The target is a glutaredoxin-like domain-containing protein from Actinomycetes.

Target sequence: MNDQSGDSTAEASTAPATTAPVTVTLMVRRTCGSCARVREQISPVCAALGVRLEVVDVDAETALAVEFGDRVPVVLVDDEEIACWEIDDEELEDAVRAARAARA

Starting nanobody, numbered sequentially along the chain: EVQVVESGGGLVQPGGSLRLSCAASGFPPDSIVLSTAWYRQAPGNQHERVAIIILQTLRHYPDSVKGRFTISRDNAKNTGYLQMNSLKSEDTAVYYCARLVQYSEDFETKEYWGQGTQVTVSS

Here is the predicted structure of the unmutated complex.
Amino acid sequence: MNDQSGDSTAEASTAPATTAPVTVTLMVRRTCGSCARVREQISPVCAALGVRLEVVDVDAETALAVEFGDRVPVVLVDDEEIACWEIDDEELEDAVRAARAARA
Amino acid sequence: EVQVVESGGGLVQPGGSLRLSCAASGFPPDSIVLSTAWYRQAPGNQHERVAIIILQTLRHYPDSVKGRFTISRDNAKNTGYLQMNSLKSEDTAVYYCARLVQYSEDFETKEYWGQGTQVTVSS
Repeated sequence: MNDQSGDSTAEASTAPATTAPVTVTLMVRRTCGSCARVREQISPVCAALGVRLEVVDVDAETALAVEFGDRVPVVLVDDEEIACWEIDDEELEDAVRAARAARA
Repeated sequence: EVQVVESGGGLVQPGGSLRLSCAASGFPPDSIVLSTAWYRQAPGNQHERVAIIILQTLRHYPDSVKGRFTISRDNAKNTGYLQMNSLKSEDTAVYYCARLVQYSEDFETKEYWGQGTQVTVSS
């Protein structure tokens, strides 16, 4: 169970100094209409939560296209996939809050 | 004024370990580091990619180093790492860190390379 970097080299107290804010990542393709809709939906949610939203074009890396390309839009919180195709605002809010609690 | 700087190279006996670091700074504020990769080059050879981490979780290694090398990153320090265990003489090379960066506005990408750090595995 390695949802955090660090690969279980230590116990739960091994990430005390890593205080970077939670990041939400949206995997997209340029020609994906539902990707644009989800981006518009979640942008204000991320702003209200005070989290960075990173929008990644999966075609920038072959491995991203292979992993995510058929399932865009894909929403990740830090390094964990939360949803694909659609997400409720509450699902995103809950995932961000859970990620913050895991960092604390 | 982007800088990518490798460190941690050196001389080690076969079977030993080294940890390389890749410190980076000066990226545009809205950019995304899509990947961090380590390449190596021995004299007379082309670059060989020995590890890549894409975003935070997707890691790939060629068979020649799989199980011995581990790539990781620390986003708060903007630093990538390559842990190299069970080193062999054929691992002797200059090791380079490369960062692929996406600009958020137009999805254009640029790759930034360090100057390299020497790793020598010799008895």

All structures and effects of mutations described here are computed predictions, not measurements.

The first mutant puts isoleucine in place of the binder's Asp30, arginine in place of Ser31 and leucine in place of Ile52, and is predicted to leave affinity about unchanged. Position 31, in CDR1, loses its backbone hydrogen bond to target Arg52, which suggests that bond is dispensable. In CDR2, Leu52 only grazes the target. The starting design remains the incumbent.

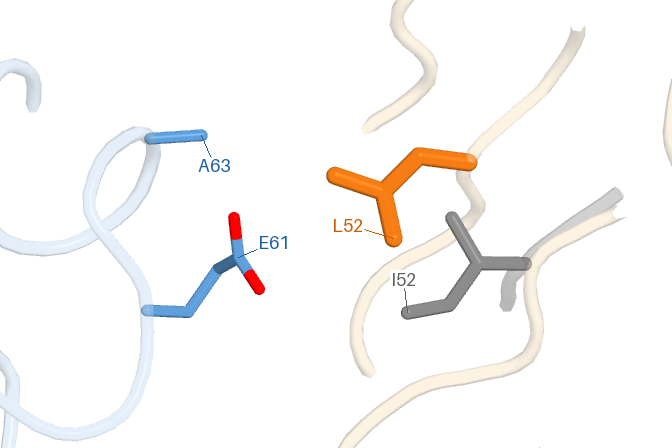
Leucine (orange) in place of Ile52 (gray), with target Glu61 and Ala63 (blue). These views use one predicted model apiece and draw its polar contacts as dashes; the discussion ignores those that don't recur across predictions.

The variant with aspartate in place of Phe107 is a far weaker predicted binder than the incumbent. This CDR3 ring lies against target Val28, Arg30, Val55 and Asp57, and the mutant has no reliable binding pose. A short carboxylate probably cannot cover that surface, and Asp57 may repel it.

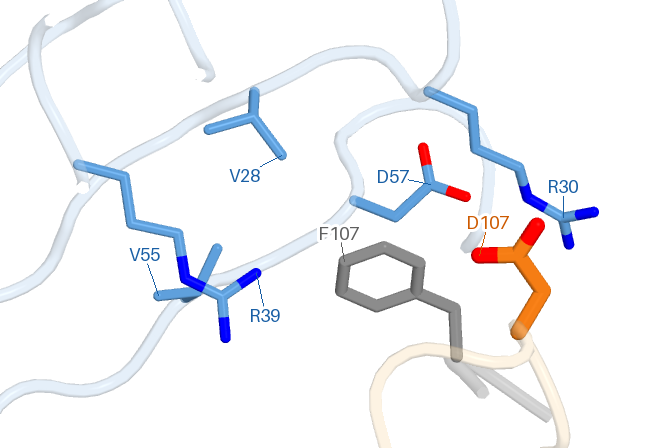
Aspartate in place of Phe107, overlaid on the earlier pose, with target Val28, Arg30, Val55 and Asp57.

Taken alone, threonine in place of Arg59 may well leave predicted binding as tight as the incumbent's. Neither side chain at this CDR2 position keeps hold of the target, and the mutation is not retained.

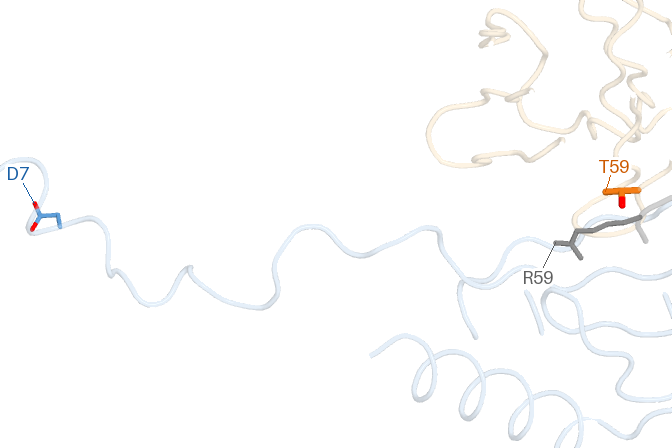
Threonine in place of Arg59, with target Asp7.

With valine in place of Ser31, threonine in place of Arg59 and leucine in place of Phe107, the binder is expected to bind about as well as before. Leu107 gives up target Val28 but still rests on Val55 and Asp57, and adds a backbone hydrogen bond to Arg30. Another hydrophobic residue can apparently serve here, though the incumbent stays.

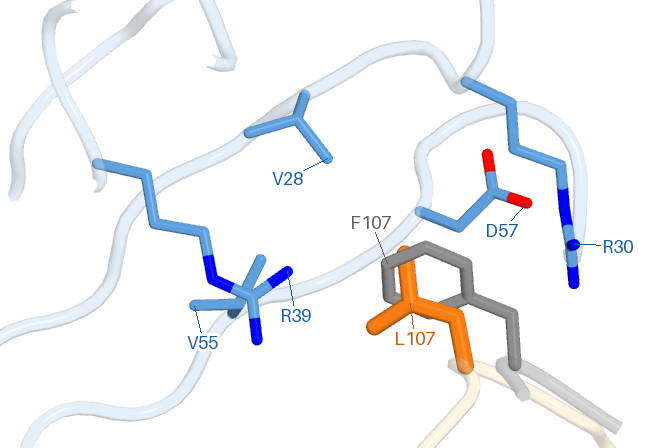
Leucine in place of Phe107, with target Val28, Arg30, Val55 and Asp57.

Histidine in place of Phe107 severely compromises predicted affinity. The binder can no longer be placed with confidence, so a ring is evidently not enough. Imidazole is probably too polar for the patch around target Val28 and Val55.

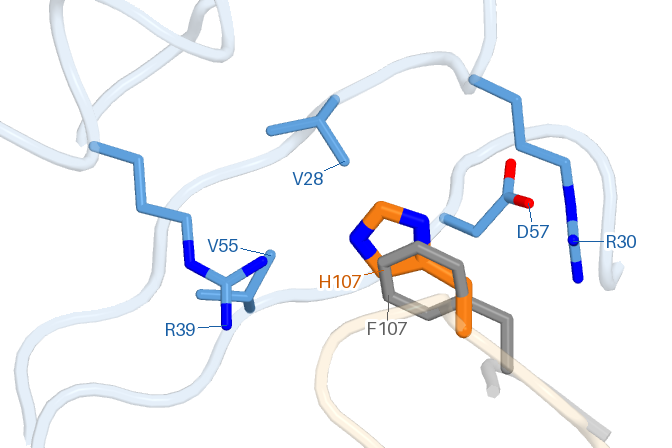
Histidine in place of Phe107, with target Val28, Arg30, Val55 and Asp57.

The CDR2 mutant with arginine in place of Ile54, glycine in place of Leu55 and tyrosine in place of Thr57 is a weaker predicted binder, with an uncertain pose. Ile54 and Leu55 both cover target Leu64 in the incumbent, and Leu55 also reaches Met27. Losing that hydrophobic cover is a plausible cause, but no single mutation can be blamed.

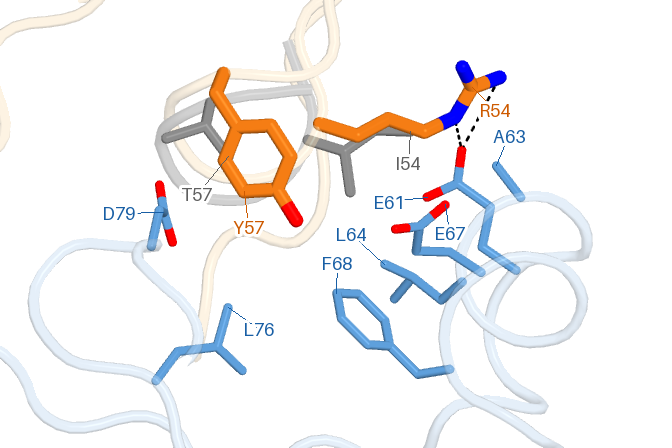
Arginine in place of Ile54 and tyrosine in place of Thr57, with target Glu61, Leu64 and Asp79.

Together, arginine in place of Ile52 and leucine in place of both Ile54 and Phe107 are predicted to loosen binding greatly. No dependable pose remains to explain why. Leu107 was tolerated earlier, so suspicion falls on the CDR2 mutations, near target Glu61 and Leu64, or on the combination.

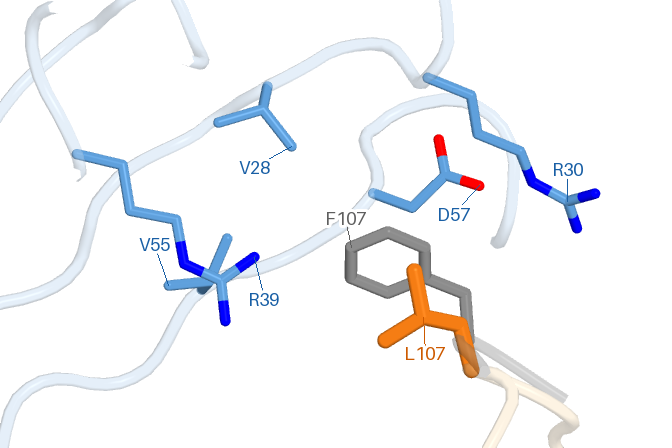
Leucine in place of Phe107, overlaid on the earlier pose, with target Val28, Arg30, Val55 and Asp57.

As for arginine in place of Gln56, the binder ends up binding better in the prediction. Glutamine simply leans on target Asp79, whereas arginine keeps that contact and adds a salt bridge as the pose shifts. Pairing with the carboxylate probably explains the gain, and this mutant becomes the incumbent.

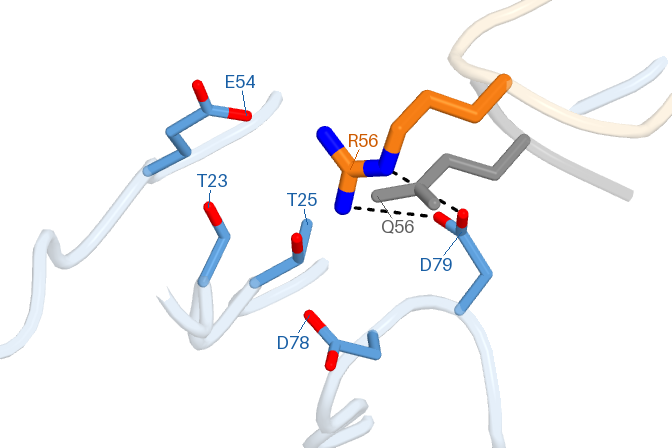
Arginine in place of Gln56, with target Thr23, Thr25, Glu54 and Asp79.

Leucine in place of Pro29 spares predicted affinity. The pose moves, but this CDR1 position keeps its backbone hydrogen bond to target Arg52, which presumably asks little of the side chain. Proline stays.

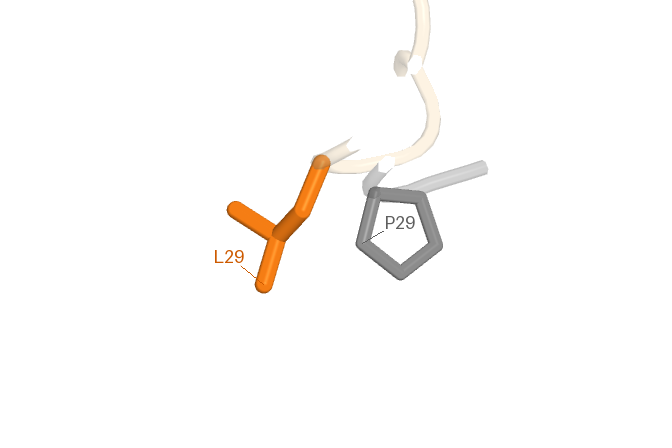
Leucine in place of Pro29, with no target residue near enough to show.

The mutant with isoleucine in place of Leu34, methionine in place of Leu58 and arginine in place of Ser104 is a stronger predicted binder. In a shifted pose, Ile34 keeps the CDR1 contact with target Val56 and adds Ala60. Met58 only brushes target Ala63 and Leu64, and Arg104 in CDR3 finds no lasting partner. The extra packing may help, but the credit cannot be divided, and all three are carried forward.

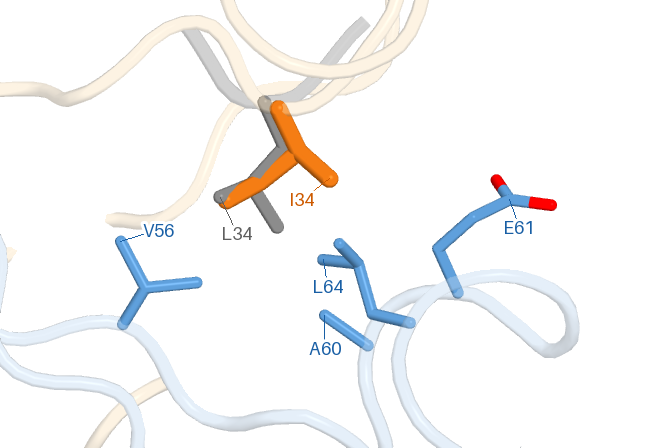
Isoleucine in place of Leu34, with target Val56 and Ala60.

A mutant with histidine in place of both Pro29 and Phe107 is expected to bind less tightly than the incumbent. His29 makes a backbone hydrogen bond to target Arg52, but His107 keeps only target Asp57, losing Val28, Arg30 and Val55. This agrees with the effect of His107 alone.

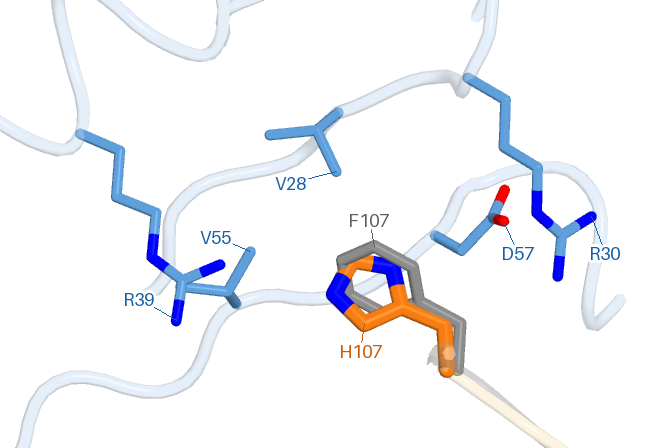
Histidine in place of Phe107, with target Val28, Arg30, Val55 and Asp57.

With glycine in place of Asp30, methionine in place of Ile32 and glutamine in place of Ile54, predicted binding ends up far worse. Met32 still lies on target Glu54 and Val56, and Gln54 even adds a hydrogen bond to target Glu61. Elsewhere, binder Ile34 and Arg56 lose packing while hydrogen bonds come and go. These mixed changes do not clearly explain so large a loss.

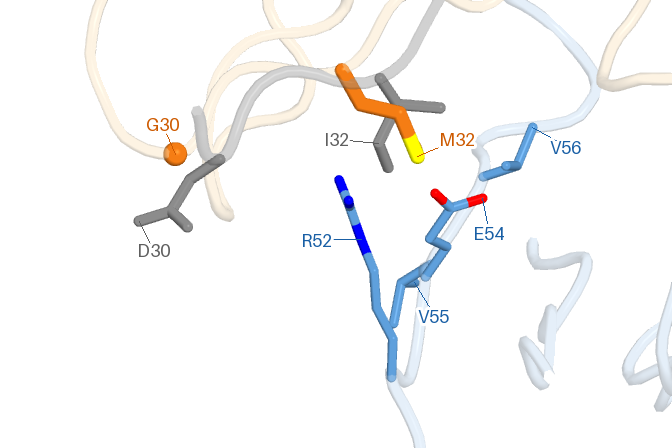
Methionine in place of Ile32 and glycine in place of Asp30, with target Arg52, Glu54 and Val56.

Glutamine in place of Ser35, valine in place of Gln102 and tyrosine in place of Phe107 sharply reduce predicted affinity, leaving no trustworthy pose. In CDR3, Gln102 hydrogen bonds to the backbone of target Val55 and Asp57, which a valine side chain cannot do. Tyrosine also brings a hydroxyl to a site that seems to dislike polarity. Any of the three could contribute.

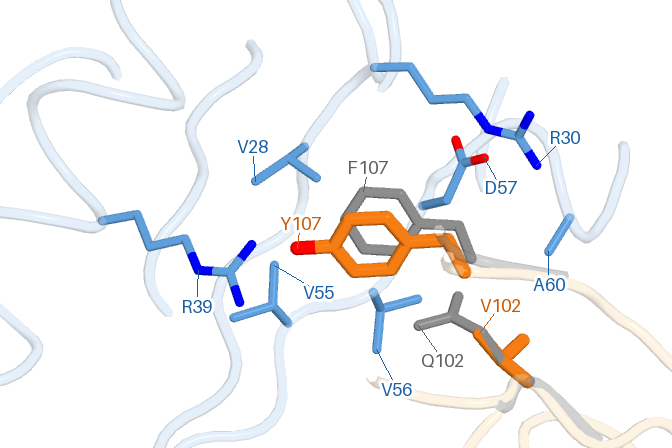
Tyrosine in place of Phe107 and valine in place of Gln102, overlaid on the earlier pose, with target Arg30, Val55 and Asp57.

The variant with valine in place of Ser31 and leucine in place of Ile54 is a stronger predicted binder than the incumbent. Val31 lets go of target Arg52, while Leu54 adds target Ala63 to its contacts with Glu61 and Leu64. The binder resettles, its framework Arg49 forming a salt bridge with target Glu61 and its Arg56 gaining hydrogen bonds to target Thr25 and Asp79. The benefit may come from this wider adjustment, and both mutations are kept.

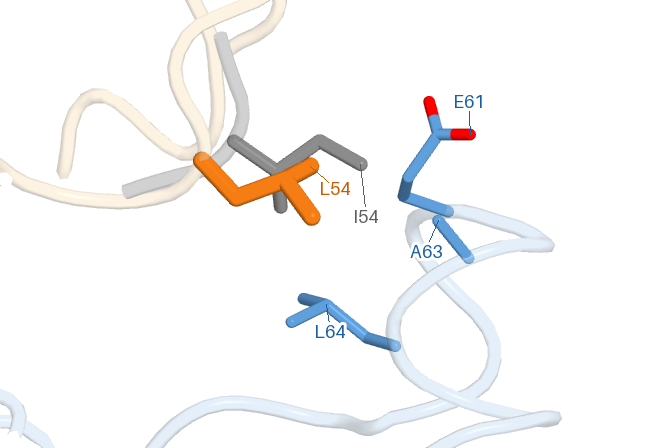
Leucine in place of Ile54, with target Glu61, Ala63 and Leu64.

Taken together, tyrosine in place of Leu54 and leucine in place of Phe107 are expected to weaken binding greatly. Tyr54 loses target Glu61, Leu107 loses its packing against target Arg30 and Val55, and CDR1 contacts loosen as the pose moves. The earlier tolerance of Leu107 may depend on context, or the bulky tyrosine may unseat the binder.

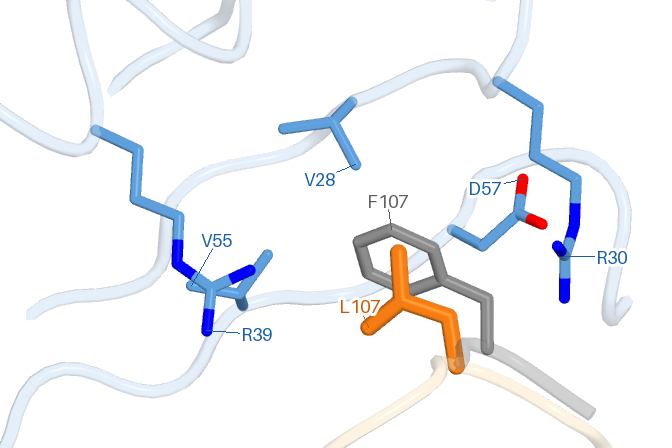
Leucine in place of Phe107, with target Arg30, Val55 and Asp57.

As for lysine in place of Leu100 in CDR3, modelled binding is about as good as before. Where leucine only skims the target, lysine hydrogen bonds to the Ala60 backbone and pairs with Glu61. Binder Arg49 loses its own bridge to that glutamate, so one ion pair seems merely to replace another. Leucine stays.

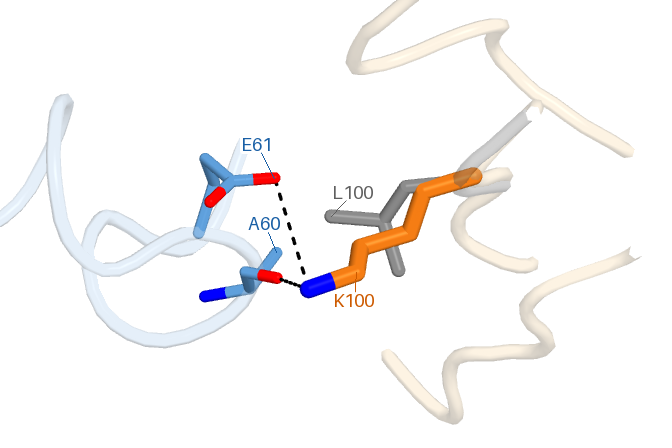
Lysine in place of Leu100, with the old binder overlaid on the new pose, beside target Ala60 and Glu61.

Histidine in place of Met58 compromises predicted affinity. This CDR2 methionine now sits against target Phe68, and histidine trades that for a hydrogen bond to target Glu67. The polar bond, competing with water, is probably worth less than the hydrophobic contact.

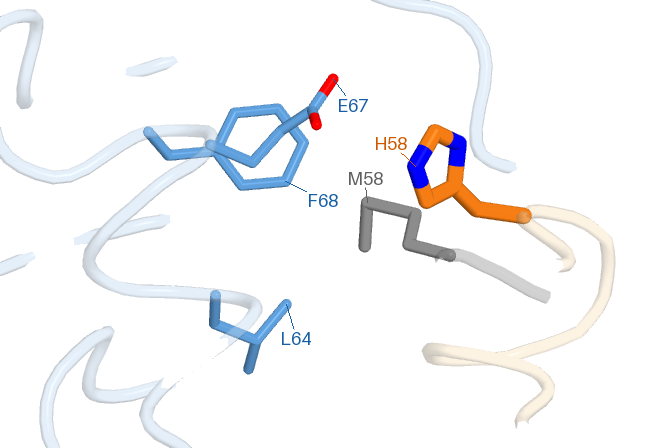
Histidine in place of Met58, with target Leu64, Glu67 and Phe68.

The variant with tyrosine in place of Ile34 is a far weaker predicted binder. Tyrosine still meets target Val56 and Ala60, but binder Ile32 comes off Val56, binder Thr57 loses packing against target Asp79, and binder Glu108 loses its salt bridge to target Arg30. The larger ring may wedge the surfaces apart.

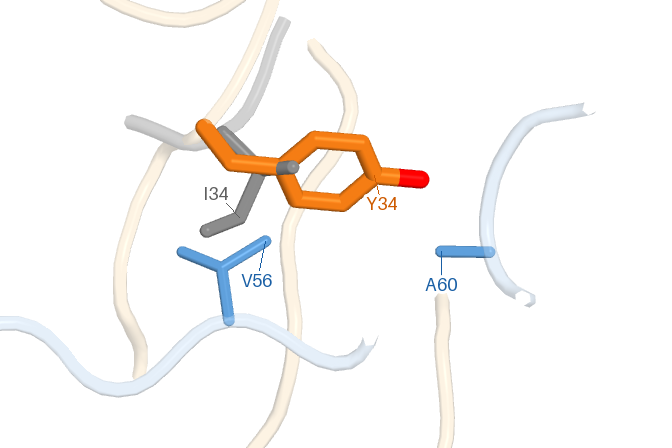
Tyrosine in place of Ile34, with the old binder overlaid on the new pose, beside target Val56 and Ala60.

The mutant with aspartate in place of Thr57 and asparagine in place of Leu100 is expected to bind less tightly. Thr57 nestles against target Asp79 and hydrogen bonds to it, whereas aspartate disengages, plausibly through charge repulsion. Asn100 gains hydrogen bonds to target Ala60 and Glu61, but the pose shifts and binder Arg56 loses its salt bridge to target Glu54. Neither mutation is tested alone, and neither is kept.

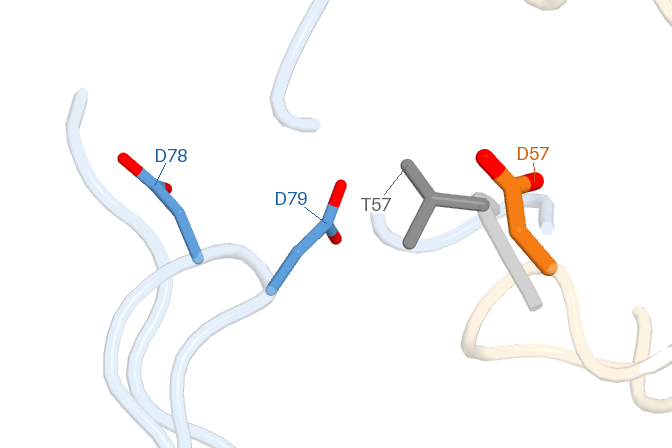
Aspartate in place of Thr57, with target Asp78 and Asp79.

The best design therefore carries Val31, Ile34, Leu54, Arg56, Met58 and Arg104. It is predicted to bind far better than the starting nanobody, through a confidently modelled interface.

Final sequence: EVQVVESGGGLVQPGGSLRLSCAASGFPPDVIVISTAWYRQAPGNQHERVAIILLRTMRHYPDSVKGRFTISRDNAKNTGYLQMNSLKSEDTAVYYCARLVQYREDFETKEYWGQGTQVTVSS

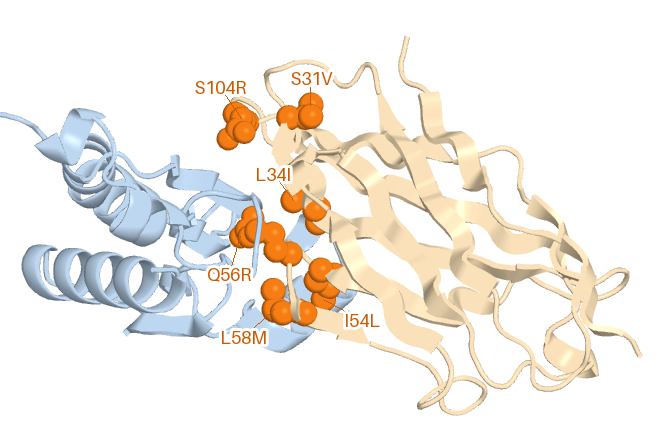
The final complex, with the target pale blue, the binder pale orange and the side chains that differ from the start as orange spheres.

The predictions favor a binder that combines well-fitted hydrophobic side chains with polar partners for the target's acidic residues. In CDR3, they favor phenylalanine at 107 against target Arg30, Val55 and Asp57, with Gln102 bonding to the target backbone and Glu108 pairing with Arg30. In CDR1, isoleucines at 32 and 34 cover target Val56. In CDR2, leucine at 54 and methionine at 58 suit the helical surface bearing target Leu64 and Phe68, while arginine at 56 and threonine at 57 engage target Asp79. Target Glu61 accepts a positive partner from either binder position 49 or 100, and binder positions 29, 31 and 59 appear permissive.

The predictions disfavor aspartate or histidine at 107, histidine at 58 and a bulky ring at 34. Less certainly, because these came with other mutations, they argue against polar or aromatic residues at 54, an acid at 57 and the loss of glutamine at 102.